Side chain choices in a minibinder for a bacterial ATP/GTP-binding protein

The target was an ATP/GTP-binding protein from Pseudomonadota, or possibly one domain of it: MKQTFKVLVAIFALTVAAQTFADKLVWSVSGLKMPESVEYDKVNDRYYVSNLNGGVKLKDGNGSIGLIDGSGKLLDVDWVKGLHSPKGLALHNNKLYVADVKQLVVINVNSGKIIARYMAEESEVLNGIAVNKNGTVFVSDWLENRIYKLEEGELKLWLETAKLNSPNGLWVDTKHLYVASWGAGLNDDFSTATSGNIKKISLKTKTITTLPQGKHWFNMDGIFPYSTGKWLVSDYIKGEVFVLNAYGKVEKSLKLKKGAADFYYIDNKKLLIVPLMEDNQVVAYTLD

The starting design was a 63-residue minibinder: SEAFRNYLRWMMKIVQYLMARTRERMKRNAGSDNEQQDEDKWSLARLQRWMRFLKKMLEEAEQ

Modelled complex:
């Protein structure tokens, strides 16, 4: 009786674990060039991927945008060329916005052509991008603690303060900008420095608040809403994507590889698309 | 990979530049605005942590 029960419990546990693992991975694609960010195009059912490509100089021209179809097949690793070190991506209608060193580049996704460039003259490295449904575009500079806003054909400084604590990934609605903070970084075996967290910034007043957080240590990169009061965040160093509840506690995590960067989440498919920068891969997982 | 190591070296050069620029701003503004001086001290300390972090990542990537 006891022996039979223990065997049945063990078989059940193994069966559940195997189903959960198999149901989570949907596709994996290789052959990217240090992919940093991924963006989904719902209209064309395809993905755009920024390839950093690891140039030696700031403006070496070997960065590109890669193209992946809706089923996870690499269509063209260098679909759009003539970039330097592209990072953040954001799509609004047919315009793909690209953070590329000191410039915000705009690509028409139907033609694959660069149609505009906006300079952030006082910035050295632009990183995260977010666009809301109204077409309002924000861009982060994580090294200089700046947020830029695209206004009237110019990329204008919107906010600069140490309170941003190295702003990385962005998400924006009609009232607030949400910022994934990288944090103070790590000291050798001492974890006394502040970790990364989520900043909430009023678009009207520019008031900055920090969302509730637990005791978990983060170096946040990507950010995306998961459900009311919950967030998806990636941690580049840990190589994980976390679901944070309304109290900032980790509810669930997906362990990937170090270099998990600026991801995308498709809510109606429960599909998480993550660039693995150090492995030259993009992976797609179902959540729940 | 060599590409990733080159990216880290490039980032370290950027951080060094920003540190130098922050020190120069602190030198110019000495004694004029306590709030700005505090923000510059925080910024410099943060950049120093980034430099140590990038150095450690580069050492690990050279293994």
């Amino acid at each position: 009786m006891k022996q039979t029960f223990k065997v049945l419990v063990a078989i059940f546990a193994l069966t559940v674990a195997a189903q959960t693992f198999a149901d989570k991975l949907v596709w994996s694609v290789s052959g990217l060039k240090m992919p940093e960010s991924v963006e989904y195009d719902k209209v064309n059912d395809r993905y755009y991927v920024s390839n950093l490509n690891g140039g030696v100089k700031l403006k070496d021209g070997n960065g590109s945008i890669g193209l992946i179809d809706g089923s996870g097949k690499l269509l063209d690793v260098d679909w759009v060329k003539g970039l330097h070190s592209p990072k953040g991506l954001a799509l609004h209608n047919n315009k793909l916005y690209v953070a590329d060193v000191k410039q915000l580049v705009v690509i028409n996704v139907n033609s694959g052509k660069i149609i505009a460039r906006y300079m952030a003259e006082e910035s050295e490295v632009l990183n995260g991008i977010a666009v809301n449904k109204n077409g309002t575009v924000f861009v982060s500079d994580w090294l200089e603690n700046r947020i830029y806003k695209l206004e009237e054909g110019e990329l204008k400084l919107w906010l600069e303060t140490a309170k941003l604590n190295s702003p990385n990934g962005l998400w924006v609605d009609t009232k607030h900008l949400y910022v994934a903070s990288w944090g103070a970084g790590l000291n050798d075996d001492f974890s006394t420095a502040t970790s990364g967290n989520i900043k909430k910034i009023s678009l009207k007043t520019k008031t900055i608040t920090t969302l509730p957080q637990g005791k978990h240590w983060f170096n946040m990169d990507g950010i995306f809403p998961y459900s009311t009061g919950k967030w998806l965040v990636s941690d580049y160093i840990k190589g994980e994507v976390f679901v944070l509840n309304a109290y900032g506690k980790v509810e669930k995590s997906l362990k990937l590889k170090k270099g998990a960067a600026d991801f995308y989440y498709i809510d109606n498919k429960k599909l998480l698309i993550v660039p693995l920068m150090e492995d030259n891969q993009v992976v797609a997982y179902t959540l729940d | 990979s060599e590409a990733f190591r080159n990216y880290l070296r490039w980032m370290m050069k950027i951080v060094q530049y920003l540190m130098a620029r922050t020190r120069e701003r602190m030198k110019r503004n000495a004694g004029s605005d306590n709030e700005q001086q505090d923000e510059d001290k925080w910024s410099l300390a943060r950049l120093q942590r980034w430099m140590r972090f990038l150095k450690k990542m580069l050492e690990e990537a050279e293994q």

Every structure and binding outcome here was computed rather than measured.

The first variant, R49E, changed a binder arginine that grazed target A184, G185 and N187. Following this substitution, the binder was predicted to bind more weakly. It could not be placed reliably on the target, and such faint original contacts did not explain the loss.

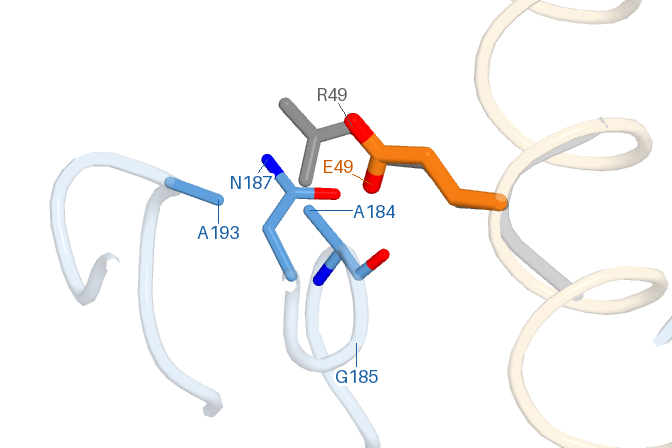
R49E overlaid on the earlier pose near target A184, G185 and N187, with the old side chain gray, the new one orange and target residues blue. In every panel, a dashed line is a polar contact in that particular model; the text counts only contacts that most of the models share.

R21E reversed a charge that formed a salt bridge with target E144 and lay close to target R146. With it, the modelled grip was worse. The pose was uncertain, but repulsion from E144 probably outweighed any attraction to R146.

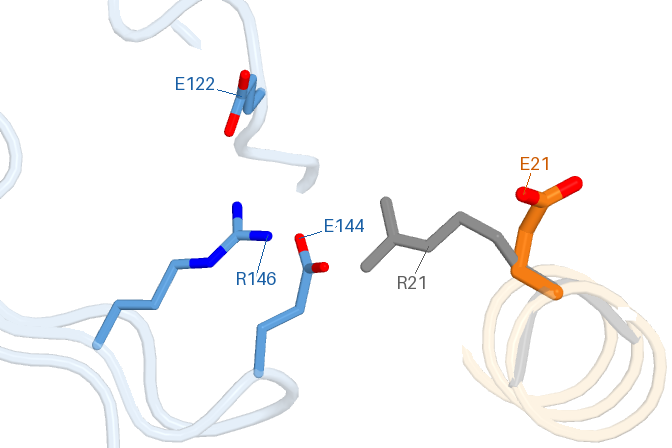
R21E overlaid on the earlier pose near target E144 and R146.

R46M replaced an arginine that hydrogen-bonded to target S166 and the backbone of target W142 and L143. This variant was predicted to bind more weakly than the best design so far, still the starting sequence. No dependable structure emerged, but methionine cannot donate those hydrogen bonds, a likely cause.

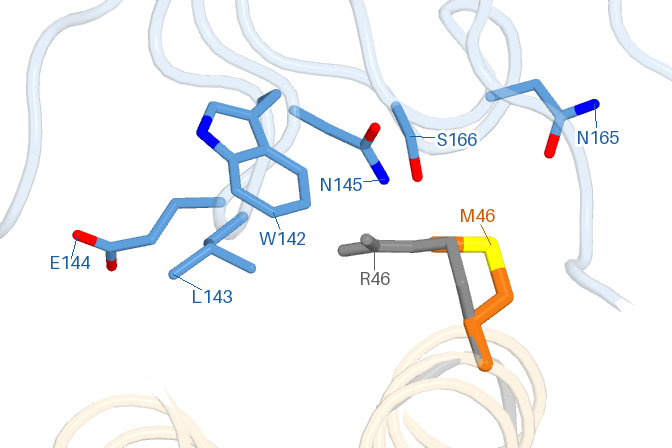
R46M overlaid on the earlier pose near target W142, L143 and S166.

M11V+R49K changed a methionine resting against target W142 and L143, along with the binder's lightly engaged R49. Following both substitutions, predicted binding was far weaker, with no clear pose. Valine may have been too short to reach that hydrophobic patch, though neither change was tested alone.

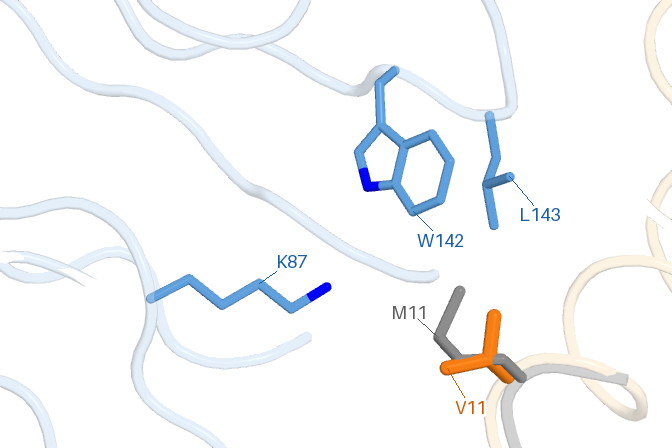
M11V overlaid on the earlier pose near target K87, W142 and L143.

F4Y added a hydroxyl to a ring nestled against target M34, M277 and E278. With tyrosine there, the binder was expected to hold less well. Its placement was unresolved, but a polar group may have been costly to bury beside the methionines.

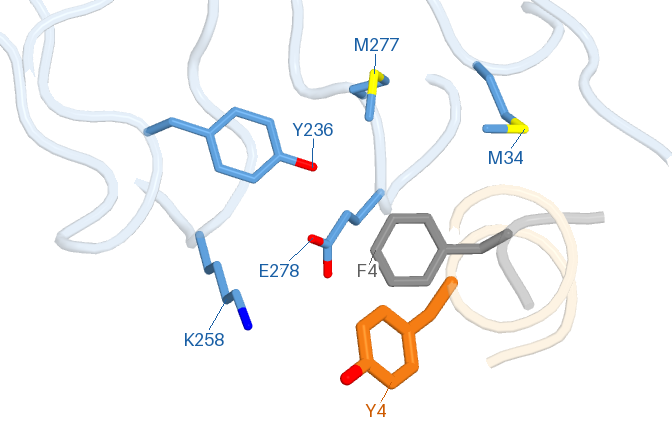
F4Y beside target M34, M277 and E278.

N6R lengthened a side chain that only brushed target G54, G55 and V56. Computed binding was weaker than for the best design so far. There was no trustworthy pose, and the old contacts offered no clear explanation.

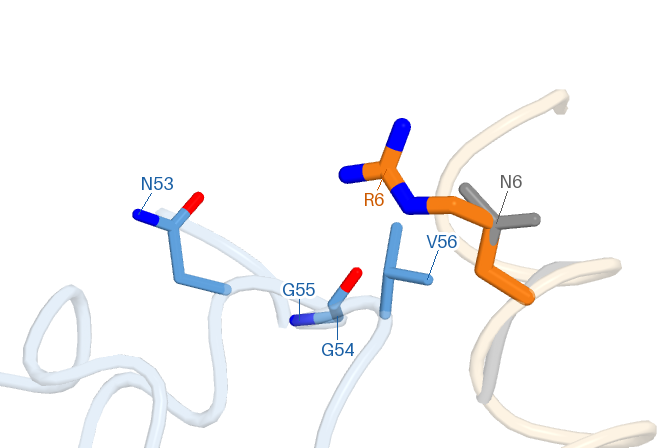
N6R overlaid on the earlier pose near target G54, G55 and V56.

W10I replaced a tryptophan lying against target L58 and V125. Following the change, predicted binding was about as strong as before, and the starting design was retained. Isoleucine touched target V56, K57 and L58, perhaps trading one set of contacts for a comparable one.

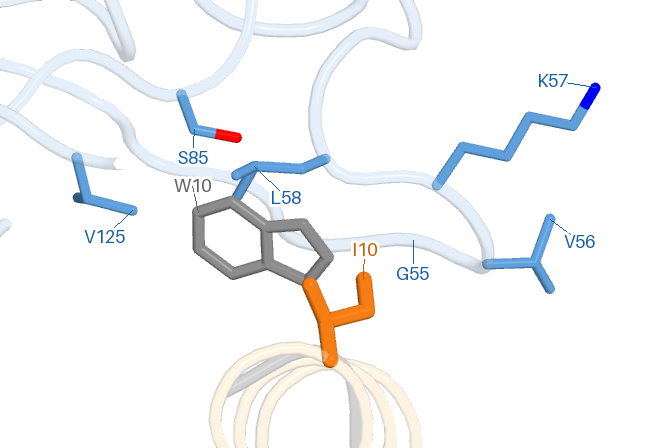
W10I beside target V56, K57, L58 and V125.

L18I+D38K altered a leucine touching target L143 and E144 and an aspartate with no lasting target contact. With this pair, the modelled grip was far better, and the variant became the best design so far. Binder I18 kept both contacts and added target E124, while K38 also found no steady partner. Elsewhere, binder W42 gained contacts with target L186 and F190, and binder R46 with target G185. The helices may have settled more snugly, but neither substitution could be credited alone.

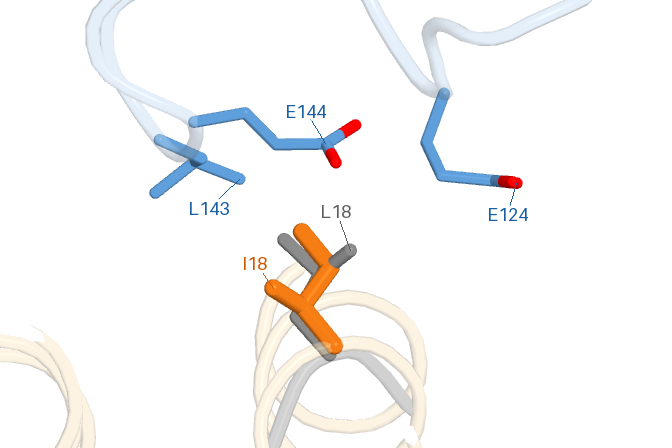
L18I beside target E124, L143 and E144.

Y7A+W42L removed two aromatic side chains. Binder Y7 had touched target M34, L52, K87 and M277 and hydrogen-bonded to K87, while W42 lay against target L186 and F190. Following these substitutions, predicted binding was far weaker. No reliable pose remained, and lost packing at either site could have been responsible.

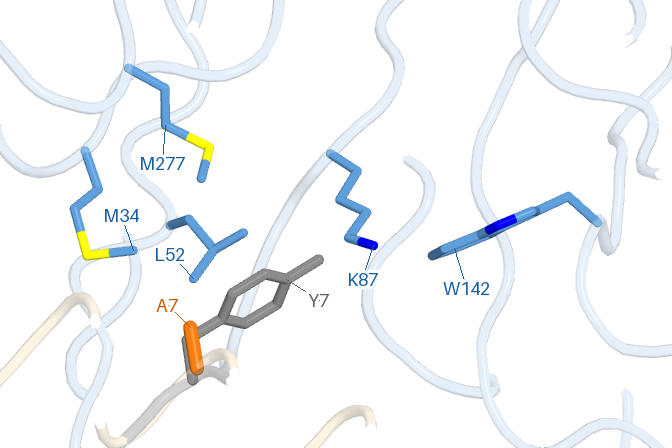
Y7A overlaid on the earlier pose near target M34, L52 and K87.

E60K reversed the charge of a glutamate that, in this design, just reached target K258. With it, the binder was expected to grip far worse. The new lysine sat near K258, suggesting that repulsion shifted the binder. Binder F4 lost target M34 and binder W42 lost target L186 and F190, although binder W10 and F53 picked up target V101 and L186, respectively.

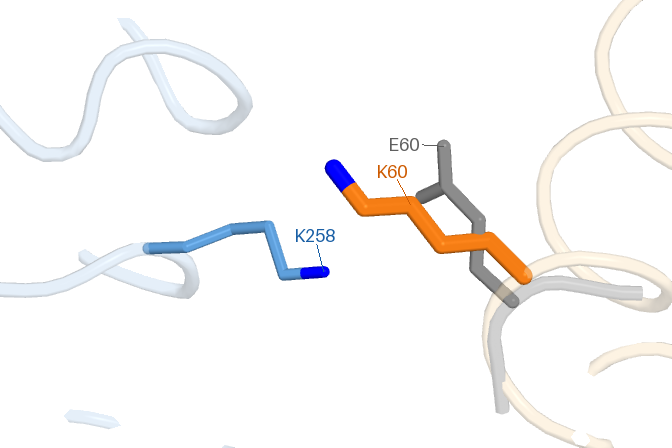
E60K beside target K258.

W50I shrank a tryptophan that pressed against target W142, L143 and W182 and hydrogen-bonded to target S166. The variant was predicted to bind more strongly than the best design so far, and it was carried forward. Isoleucine kept those hydrophobic partners without the hydrogen bond, suggesting that a compact side chain fitted the patch better.

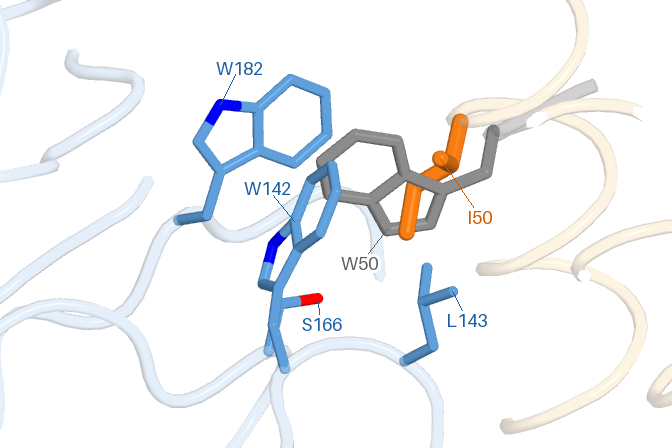
W50I beside target W142, L143, S166 and W182.

R46L+L47V changed neighboring binder residues. R46 had hydrogen-bonded to target W142, L143 and S166 and leaned on A184 and G185, while L47 only skimmed target L143. Following the pair, computed binding was far weaker. Binder L46 touched only target N165, V47 still skimmed target L143, and binder I18 lost target E124. The missing hydrogen bonds were a plausible cause, though this variant could not separate the two changes.

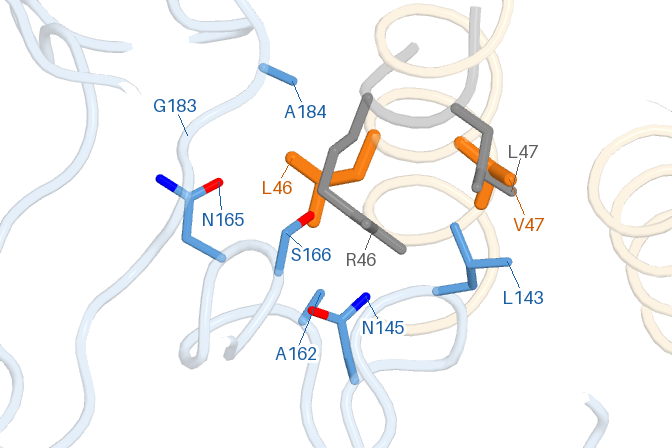
R46L+L47V beside target L143, N165 and S166.

Y7V replaced the tyrosine that hydrogen-bonded to target K87 and sat among target M34, L52 and M277. With valine, the predicted grip was far worse. The pose was uncertain, but valine, like alanine, lacks both the ring and the hydroxyl that this site seemed to favor.

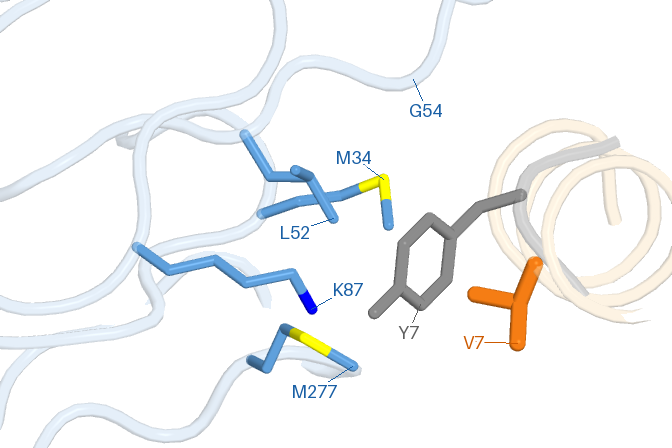
Y7V beside target M34, L52, K87 and M277.

M57E put a charge where methionine had rested on target Y236. Modelled binding was stronger than for the best design so far, and the substitution was kept. Glutamate formed a salt bridge with target K258, which probably outweighed the like charge of nearby target E278. Binder W42 also gained target N145, N165 and G185, while binder Y7 lost target M277.

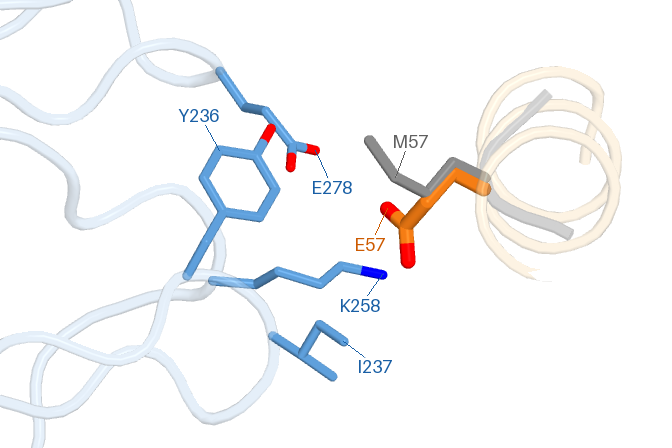
M57E beside target Y236, K258 and E278.

R49V shortened an arginine that by now lay against target A184 and A193. Following this change, the binder was predicted to bind more weakly. Valine touched target A184 and G185. Binder W42 lost target N145, although binder N6 gained target V56 and binder E39 hydrogen-bonded to the backbone of target A162. Since glutamate had also fared worse here, arginine's reach or positive charge may have mattered.

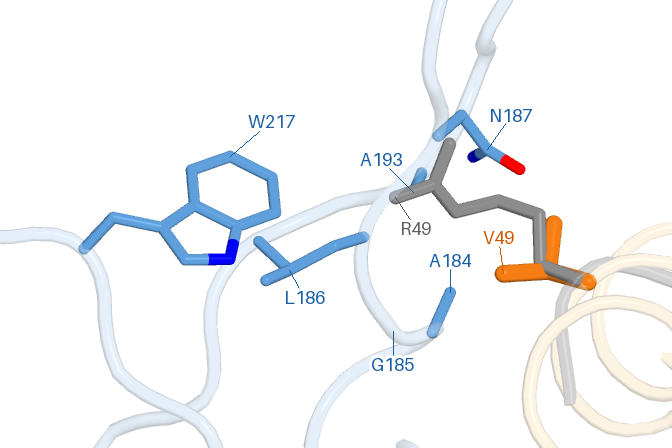
R49V beside target A184, G185 and A193.

I14M+F53Y changed an isoleucine touching target E124, V125 and L143 and a phenylalanine touching target W142, W182 and I237. With both substitutions, the computed grip was worse. Binder M14 kept only target E124, and Y53 only target W182. Binder W42 and R46 lost target N145, and W42 also lost N165, while binder R49 gained a hydrogen bond to the backbone of target A184. Thinner hydrophobic packing at either substituted position could have explained the decline.

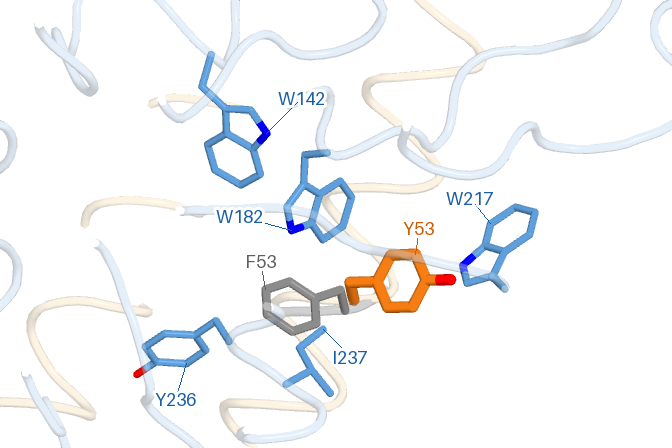
F53Y beside target W142, W182 and I237.

R46L, on its own, replaced the arginine that hydrogen-bonded to target W142, L143 and S166 and lay along target N145, A184 and G185. This variant was predicted to bind far more weakly than the best design so far. It gave no dependable pose, but together with R46M it suggested that a hydrophobic side chain could not stand in for those hydrogen bonds.

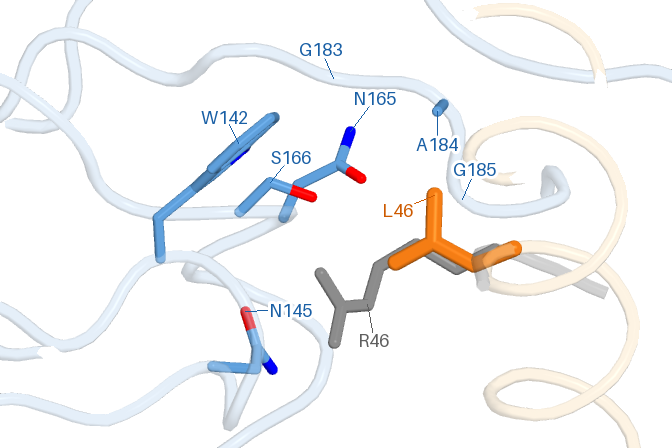
R46L overlaid on the earlier pose near target W142, N145 and S166.

The best design overall carried L18I+D38K+W50I+M57E. It had a confidently modelled interface and was predicted to bind far more strongly than the start.

Its sequence was: SEAFRNYLRWMMKIVQYIMARTRERMKRNAGSDNEQQKEDKWSLARLQRIMRFLKKELEEAEQ

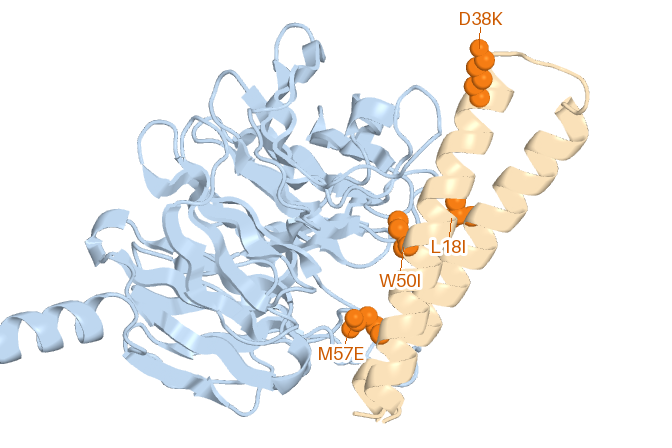
The final complex, with the target pale blue, the binder pale orange and side chains that differ from the start as orange spheres.

The predictions favored a hydrophobic center covering target W142, L143 and W182. The binder's first helix supplied M11, I14, V15 and I18, and its second supplied I50 and F53, with isoleucine preferred to tryptophan at position 50. Around them, the favored design placed aromatic rings: F4 against target M34 and M277, Y7 against target L52 and K87, and W42 against target L186 and F190. Binder position 10 accepted either tryptophan or isoleucine, while I18 and K38 were supported only as a pair.

Among polar residues, the predictions favored arginine at binder position 46 to hydrogen-bond with the target's backbone and S166, arginine at 21 to pair with target E144, and arginine at 49 beside target A184. Glutamates at binder positions 57 and 60 suited target K258. The predictions argued against reversing the charges at 21, 49 or 60, making 46 hydrophobic, shrinking Y7 or adding a hydroxyl to F4.